# Minibinder variants against the ADP-ribose pyrophosphatase YjhB

The target was YjhB, a NUDIX-family ADP-ribose pyrophosphatase from Alphaproteobacteria.

Target sequence: MDRPGVGCGVVILNDAGELLLIQRRKAPQAGHWGLPGGKVDFFEETRMTAAREAQEELGIKVAIGELICLTEEHHAEEAERYHWVSPVYRAASFEGEAVLKEPDKHSGLGWFALDALPKPLTEPTRQVLPHLRTKTGDAG

Starting binder: DDDDDDDDEEERRQIIKRLKFRVDNFADSFRIMKKNGDGGPLIRTLLVEMKDFAKKVAKVLKKFGGDEEIEEIEKKLKELYKAFKEFAKKQ

This is the structural model for those sequences.
């Protein structure tokens, strides 16, 4: 029986306001740049998925902050069917230097200004971007 | 009768793994917040989350009959909560 998968991502910004992204090696979306994250384990809170994946993938420890949004991915193509629902959290703060710890899964790591993001981006990352950008230049 | 013990032990280990990571994350978050000088909303959020988590730990401890590893997690959480409350008062 097919069921949606549950993922989780984390937005990590440095002091310069740059977004931490990693590049996927594997399908779906191989070659795409995306947020750190992964599958929610059984018995795991989604906030802890975000923290755990940041530590496993990047070697950094994260104080998890607010929920930004829920991302949705679903494709019904015969060659590549998948359905994911993923909360995305903002890191309130972090400690450590990000390095690729899973080179079999990821091919790149970088900090990018929000107006100079790499391409292509994963679907969840694209869905998160409007929540990170200031609306129309107004303060509020 | 006896066949369920292996399933219960594996469930217990998975639960303990999750509880330990959660407490470690509270500790890491507190250390990071102190180092970076971050306060405000995160302080209140973490205090609320620690109180809710303490209730979860207490329920799990009842389920597994006074498990020593779970008791150690509860002790660490109480010590951490006290330290965090003291820090929060000074902000």
């Amino acid at each position: 029986m097919d069921r949606p998968g549950v993922g989780c991502g984390v937005v990590i910004l440095n002091d310069a306001g740059e977004l931490l992204l990693i590049q996927r090696r594997k399908a779906p979306q191989a070659g795409h740049w995306g947020l750190p994250g992964g599958k929610v384990d059984f018995f795991e809170e989604t906030r802890m998925t975000a923290a755990r994946e940041a530590q496993e993938e990047l070697g950094i420890k994260v104080a998890i902050g607010e929920l930004i949004c829920l991302t949705e991915e679903h494709h019904a193509e015969e060659a590549e069917r998948y359905h994911w629902v993923s909360p995305v959290y903002r890191a309130a703060s972090f400690e450590g230097e990000a390095v690729l710890k899973e080179p079999d899964k990821h091919s790149g790591l970088g900090w990018f200004a929000l107006d100079a993001l790499p391409k292509p981006l994963t679907e969840p990352t694209r869905q998160v971007l409007p929540h990170l950008r200031t609306k129309t230049g107004d303060a509020g | 009768d006896d066949d369920d013990d292996d399933d219960d032990e594996e469930e217990r280990r998975q639960i303990i793994k999750r509880l330990k990571f959660r407490v470690d994350n509270f500790a890491d978050s507190f250390r990071i917040m102190k180092k970076n000088g971050d306060g405000g909303p995160l302080i209140r959020t973490l205090l609320v989350e620690m109180k809710d988590f303490a209730k979860k730990v207490a329920k799990v401890l009842k389920k597994f009959g006074g498990d020593e590893e779970i008791e150690e997690i509860e002790k660490k959480l109480k010590e951490l909560y006290k330290a965090f409350k003291e820090f929060a008062k000074k902000q």

All structures, and all judgments of tighter, weaker or unchanged binding, came from computation rather than measurement.

## 1. Phe21 to Leu, Arg22 to Lys, Asp28 to Lys

Mutating the binder's Phe21 to Leu, Arg22 to Lys and Asp28 to Lys gave a variant predicted to bind much more weakly than the starting design. It could not be placed reliably on the target.

All three positions lay in the first helix. Phe21 had rested against target Met48, Ala51 and Arg52, while Arg22 and Asp28 had formed salt bridges with target Glu45 and Lys61, respectively. Leucine would cover less surface, and Lys28 would face a like charge, but the individual costs were not separated.

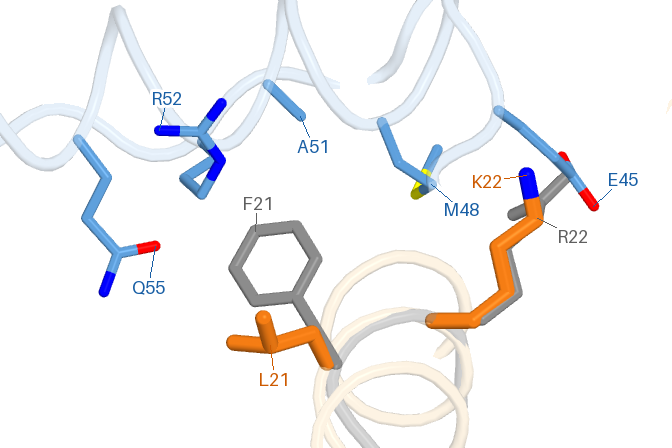
Phe21 to Leu and Arg22 to Lys, laid onto the earlier pose near target Glu45, Met48 and Arg52, with old side chains gray, new ones orange and target residues blue. In every panel, a dashed line is a polar contact in that particular model; the text follows the consensus of the predictions, so the two can differ.

## 2. Arg18 to Ile, Arg22 to Ala, Asn25 to Gln

With Arg18 changed to Ile, Arg22 to Ala and Asn25 to Gln, the binder was predicted to bind about as tightly as the starting design, which was kept.

Ile18 touched only target Glu44, giving up arginine's salt bridges to Asp41 and Glu44 but also its unfavorable approach to Arg52. Ala22 lost the bridge to Glu45 and stayed against Met48. Gln25 preserved the hydrogen bond to the target's Val62 backbone. New packing on target Phe42 and Phe43 may have offset the losses.

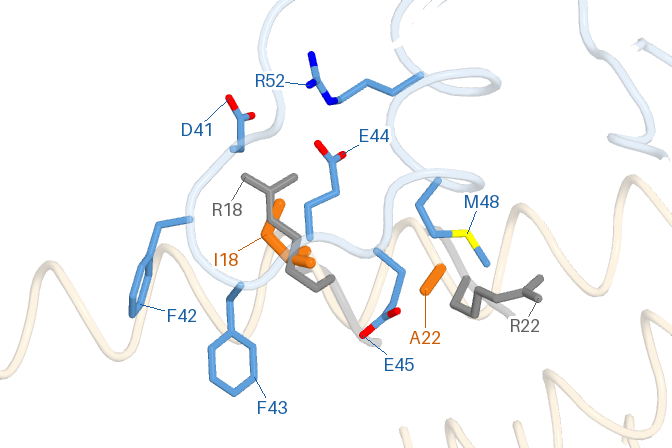
Arg18 to Ile and Arg22 to Ala beside target Asp41, Glu44, Glu45, Met48 and Arg52.

## 3. Arg18 to Glu, Asn25 to Pro, Ile32 to Leu

Combining Arg18 to Glu, Asn25 to Pro and Ile32 to Leu was predicted to make the binder bind far more weakly, and no dependable pose emerged.

Glu18 would bring negative charge toward target Asp41 and Glu44. Proline could not replace Asn25's side-chain hydrogen bond and tends to kink a helix. Leucine would reshape the contact that Ile32 had made with target Lys61, Ser93, Phe94 and Glu95. Any of these might have contributed.

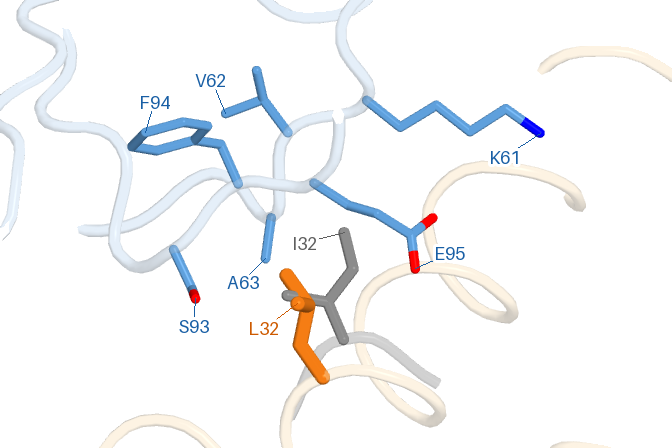
Ile32 to Leu, laid onto the earlier pose among target Lys61, Ser93, Phe94 and Glu95.

## 4. Ile32 to Tyr, Lys56 to Asn

A variant carrying Ile32 to Tyr and Lys56 to Asn was predicted to bind much more weakly than the starting design. Its position on the target was uncertain.

Lys56, in the binder's second helix, had only grazed target Glu45, whereas Ile32 had nestled against the target's strands. A bulky ring fitting poorly there seemed the likelier cause, though neither mutation was tested alone.

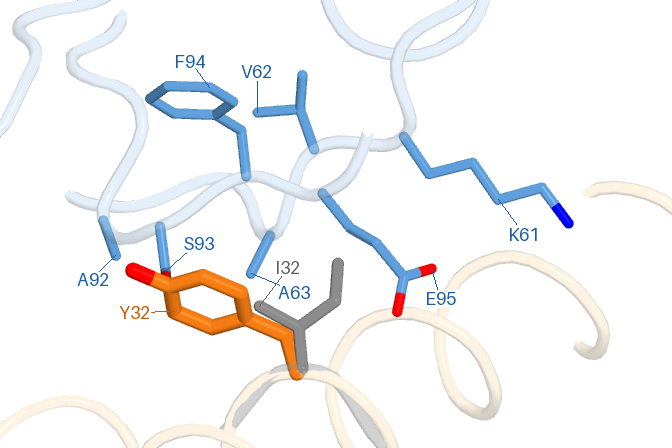
Ile32 to Tyr, laid onto the earlier pose near target Lys61, Ala63, Ser93 and Phe94.

## 5. Arg18 to Tyr, Ile32 to Asp

Changing Arg18 to Tyr and Ile32 to Asp also produced a binder predicted to bind far more weakly.

Tyr18 lay against target Phe43, Glu44 and Met48 and hydrogen-bonded to Glu45, but Asp32 held no lasting contact. The binder shifted, losing the hydrogen bonds from Asn25 to target Val62 and from Asn36 to target Ser93. A short acid in place of a hydrophobic side chain may have released that end of the helix.

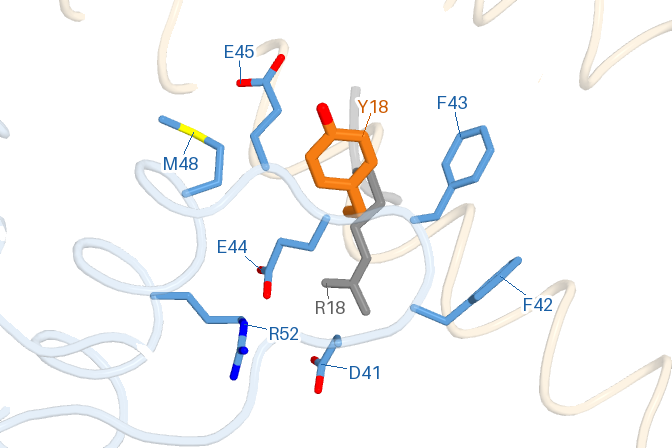
Arg18 to Tyr beside target Phe43, Glu44, Glu45 and Met48.

## 6. Arg18 to Glu, Phe21 to Met

The variant with Arg18 to Glu and Phe21 to Met was predicted to bind much more weakly, with no trustworthy pose.

Glu18 again put an acid where arginine had paired with target acids. Methionine replaced the flat ring against target Met48, Ala51 and Arg52 with a flexible chain. Charge repulsion and looser packing were both plausible explanations.

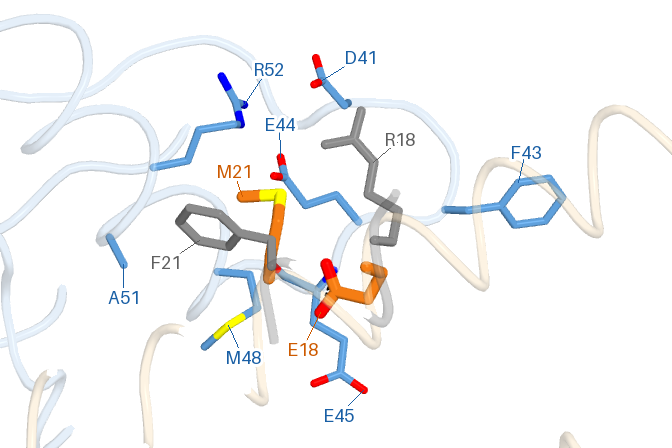
Arg18 to Glu and Phe21 to Met with target Asp41, Glu44, Met48, Ala51 and Arg52.

## 7. Arg18 to Val, Phe26 to Tyr

Mutating Arg18 to Val and Phe26 to Tyr gave a binder predicted to bind more tightly than the starting design. It became the best design so far, and both mutations were carried forward.

Val18 touched only target Glu44, shedding arginine's salt bridges and its proximity to Arg52. Position 26 had no persistent target contact before or after. Binder Glu11 and Gln14 settled onto target Phe42, with Gln14 hydrogen-bonding to its backbone, although the Arg22 salt bridge and Asn36 hydrogen bond disappeared. A smaller residue 18 may have let the helix approach this loop, but Tyr26 could also have contributed.

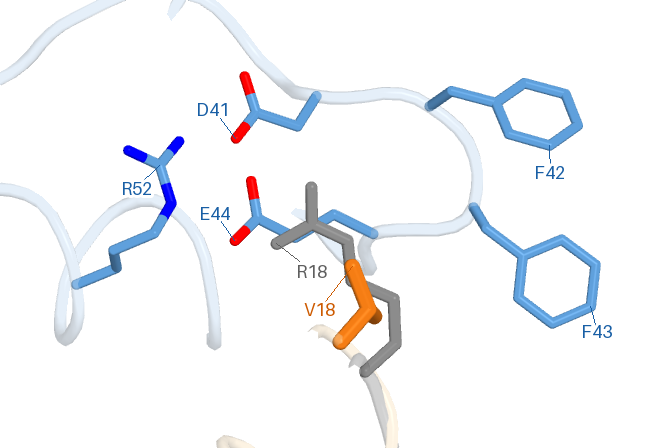
Arg18 to Val near target Asp41, Phe42, Phe43, Glu44 and Arg52.

## 8. Ile15 to Phe, Asp28 to Asn

With Ile15 mutated to Phe and Asp28 to Asn, the variant was predicted to bind far more weakly than the best design so far.

Ile15 had touched target Phe42 and Phe43; the larger ring reached only Phe43, and binder Glu11 and Gln14 also lost their packing on Phe42. Neutral Asn28 stayed against target Lys61 without the salt bridge. Crowding at the loop, the missing charge pair, or both could have been responsible.

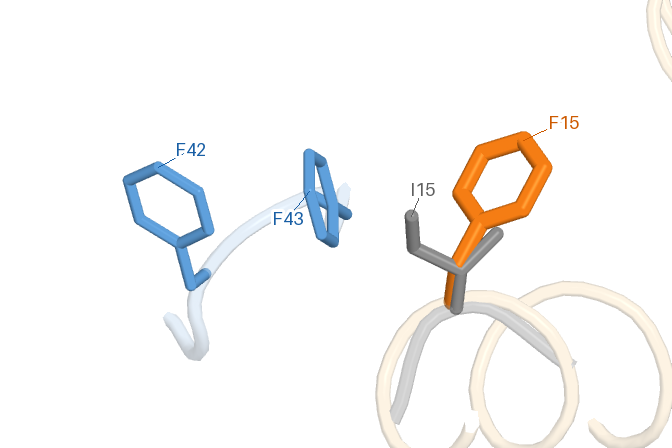
Ile15 to Phe beside target Phe42 and Phe43.

## 9. Asp1 to Asn, Arg22 to Ala, Gly39 to Thr

Asp1 to Asn, Arg22 to Ala and Gly39 to Thr together left predicted binding essentially unchanged and were not adopted.

Binder positions 1 and 39 lay in loops with no stable target contact. Ala22 still touched target Met48, now joined by binder Tyr26, and binder Lys35 gained a salt bridge to target Glu95. The long side chain at 22 appeared dispensable.

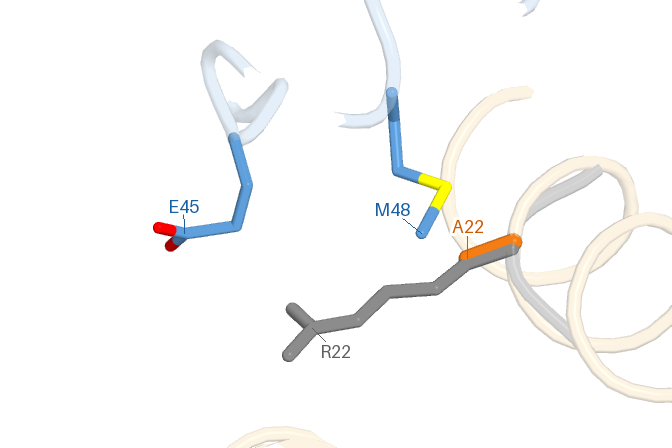
Arg22 to Ala near target Glu45 and Met48.

## 10. Gln14 to Arg, Arg22 to Tyr

The binder with Gln14 to Arg and Arg22 to Tyr was predicted to bind much more weakly than the best design so far.

Arg14 stayed against target Phe42 but lost the backbone hydrogen bond. Tyr22 kept the Met48 contact and added a hydrogen bond to the target's Glu45 backbone, while binder Leu19 came off target Phe43. The ring may have disturbed neighboring packing, but the contacts did not explain so large a drop.

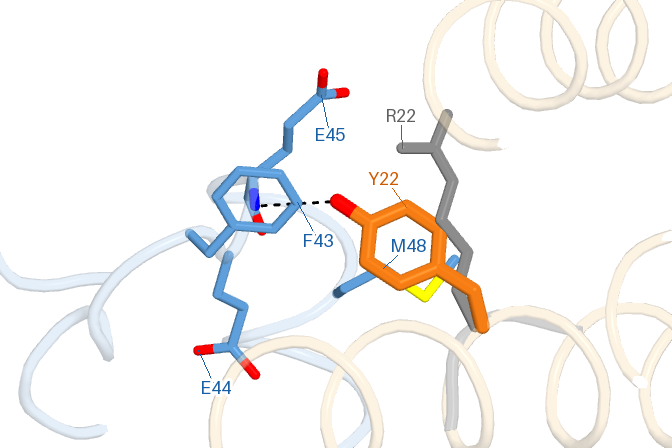
Arg22 to Tyr with target Phe43, Glu44, Glu45 and Met48.

## 11. Phe30 to Leu, Leu46 to Ile, Phe84 to Tyr

A variant combining Phe30 to Leu, Leu46 to Ile and Phe84 to Tyr was predicted to bind more tightly. It became the best design so far, with all three mutations retained.

These positions, one in each binder helix, made no steady target contact before or after. Elsewhere, binder Asn36 gained hydrogen bonds to target Ser93 and the Phe94 backbone, and binder Asp38 gained one to Ser93. Repacking within the binder may have positioned the end of the first helix and its following loop more favorably. No single mutation could be credited.

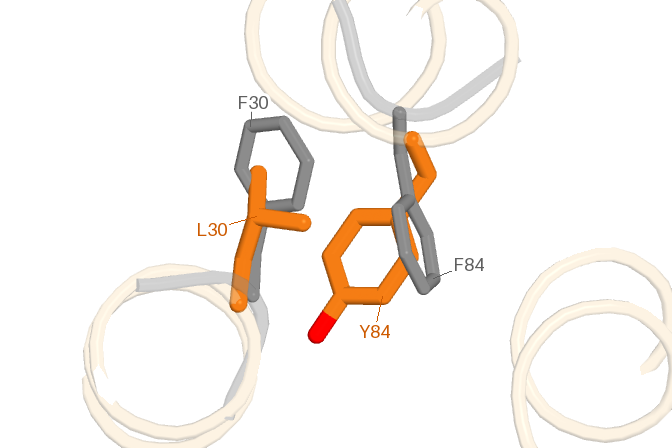
Phe30 to Leu and Phe84 to Tyr, with no target residue close enough to be drawn.

## 12. Gln14 to Arg, Asn36 to Lys

Mutating Gln14 to Arg and Asn36 to Lys gave a variant predicted to bind more weakly than the best design so far.

Arg14 moved from target Phe42 to Phe43, losing its hydrogen bond. Lys36 merely rested against target Ser93, and the hydrogen bonds from binder positions 36 and 38 vanished. Lysine is longer than asparagine and cannot accept hydrogen bonds, which may have suited this site poorly.

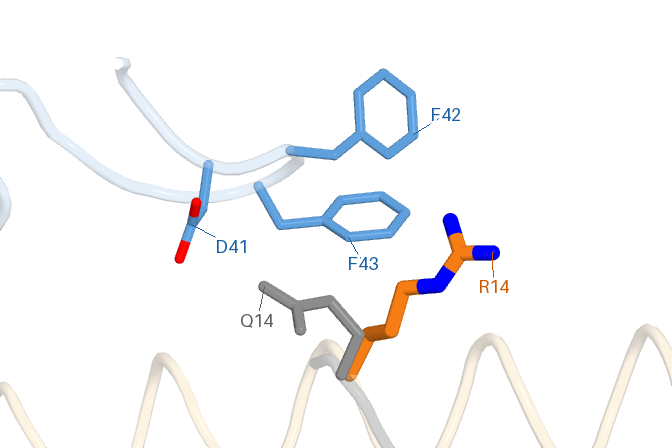
Gln14 to Arg near target Asp41, Phe42 and Phe43.

## 13. Gln14 to Arg, Asn36 to Lys, Glu49 to Gln

Gln14 to Arg and Asn36 to Lys, now with Glu49 to Gln, again yielded a binder predicted to bind more weakly than the best design so far.

Arg14 had no consistent target contact, and the hydrogen bonds to target Ser93 and Phe94 were again missing. Gln49, in the second helix, lost the salt bridge to target Arg47 and only brushed it. The outcome resembled the previous variant's, suggesting that this bridge mattered little.

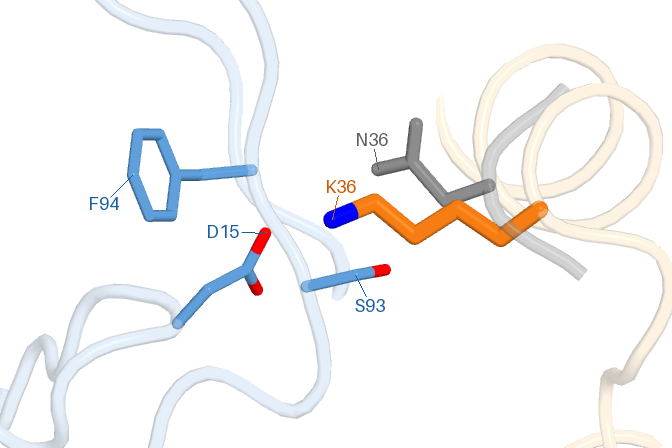
Asn36 to Lys with target Asp15, Ser93 and Phe94.

## 14. Arg31 to Glu, Leu42 to Val

The variant with Arg31 to Glu and Leu42 to Val was predicted to bind about equally well and was set aside.

Arg31 had paired with target Glu95 while sitting near the like charge of Lys61. Glu31 engaged neither, so attraction and repulsion may have canceled. The binder's Val42 touched target Gly65 and Ala92, where leucine had touched Ile64 and Gly65.

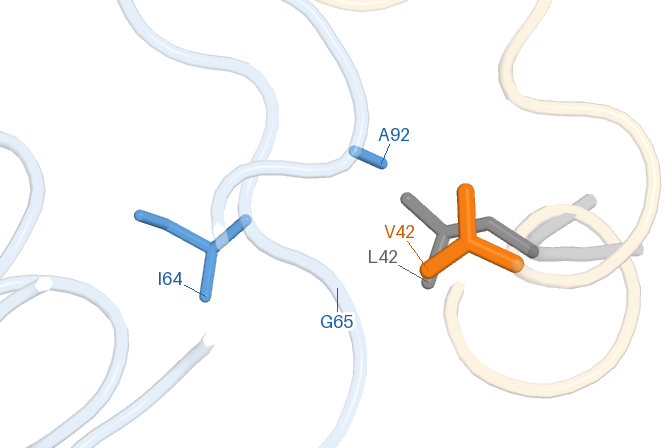
Binder Leu42 to Val beside target Ile64, Gly65 and Ala92.

## 15. Asp38 to Asn, Glu49 to Tyr

Predicted binding held roughly level with Asp38 to Asn and Glu49 to Tyr, and neither mutation was kept.

Asn38 preserved the hydrogen bond to target Ser93, which apparently needed no charge. Tyr49 replaced the salt bridge to target Arg47 with packing and a hydrogen bond.

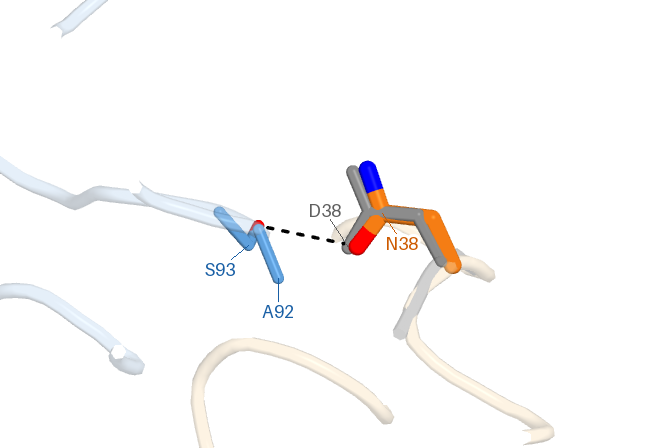
Asp38 to Asn near target Ala92 and Ser93.

## 16. Gln14 to Arg, Arg22 to Ala, Glu49 to Gln

A binder carrying Gln14 to Arg, Arg22 to Ala and Glu49 to Gln was predicted to bind about as tightly as the best design so far, which stayed in place.

Arg14 scarcely reached target Phe42, Ala22 remained on Met48, and Gln49 lay against Arg47 without a salt bridge. Since Arg14 was tolerated here, Lys36 became the likelier cause of the losses in variants 12 and 13, and Tyr22 in variant 10. Compensation by Ala22 could not be excluded.

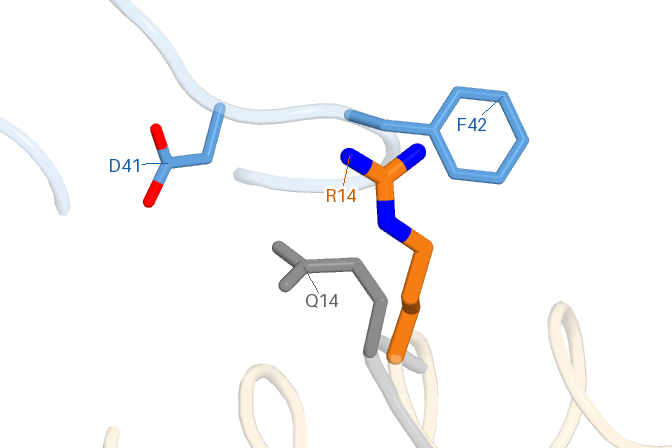
Gln14 to Arg near target Asp41 and Phe42.

## 17. Ser29 to Trp, Arg31 to His

Changing Ser29 to Trp and Arg31 to His gave a variant predicted to bind far more weakly.

The binder adopted a different pose. Ser29 had sat against target Ala63, but Trp29 lay on Val6, Leu70 and Pro87, and His31 had no lasting contact. Because Arg31 had been replaceable in variant 14, the likelier problem was that tryptophan did not fit the original site.

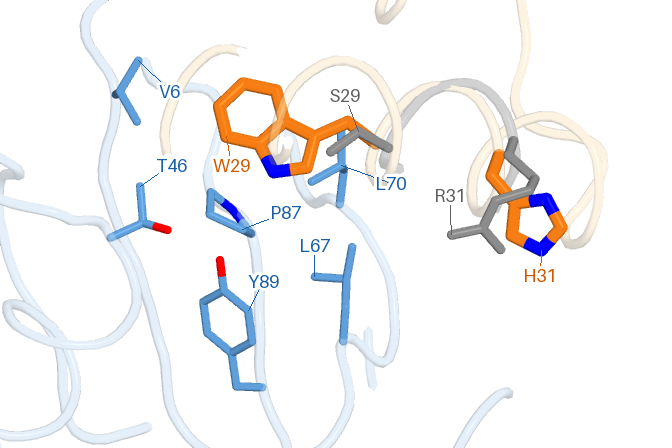
Ser29 to Trp and Arg31 to His near target Val6, Leu70 and Pro87, with the old binder laid onto the new pose.

## The resulting design

Variant 11 was the best overall and was predicted to bind much more tightly than the starting design, through a confidently modelled interface. It carried Arg18 to Val, Phe26 to Tyr, Phe30 to Leu, Leu46 to Ile and Phe84 to Tyr.

Final binder: DDDDDDDDEEERRQIIKVLKFRVDNYADSLRIMKKNGDGGPLIRTILVEMKDFAKKVAKVLKKFGGDEEIEEIEKKLKELYKAYKEFAKKQ

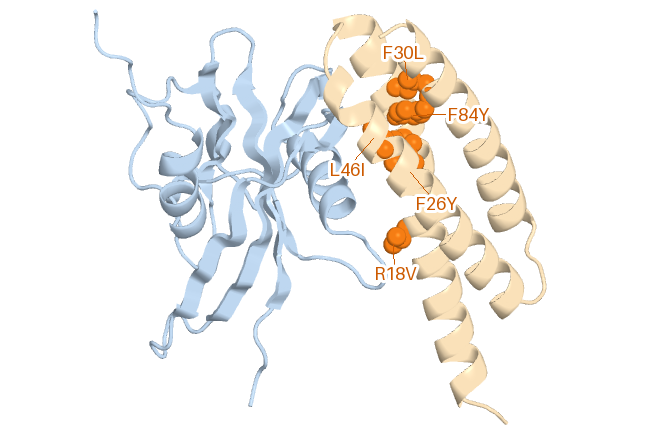
The final complex, with the target pale blue, the binder pale orange and side chains that differ from the start as orange spheres.

## What the predictions favor against this target

The predictions favored a long binder helix running from the target's Phe42 loop, across Met48, to the strands around Lys61 and Ser93. At the loop, they favored aliphatic binder residues: Ile15 and Leu19 against the target's phenylalanines and a compact Val18 against Glu44. In the middle, they favored aromatic Phe21 on target Met48, Ala51 and Arg52, an amide at 25 for the Val62 backbone, and acidic Asp28 for Lys61. At the strands, they favored a small residue at 29, branched hydrophobic Ile32, and short hydrogen-bonding side chains at 36 and 38 for target Ser93 and Phe94.

Salt bridges from binder positions 18, 22, 31 and 49 appeared expendable, while packing inside the binder seemed worth varying. The predictions argued against an acid at 18, bulky rings at 15, 22 or 29, proline at 25, lysine at 36, and replacing Phe21, Asp28 or Ile32. Because these mutations came in combinations, each preference remains an inference.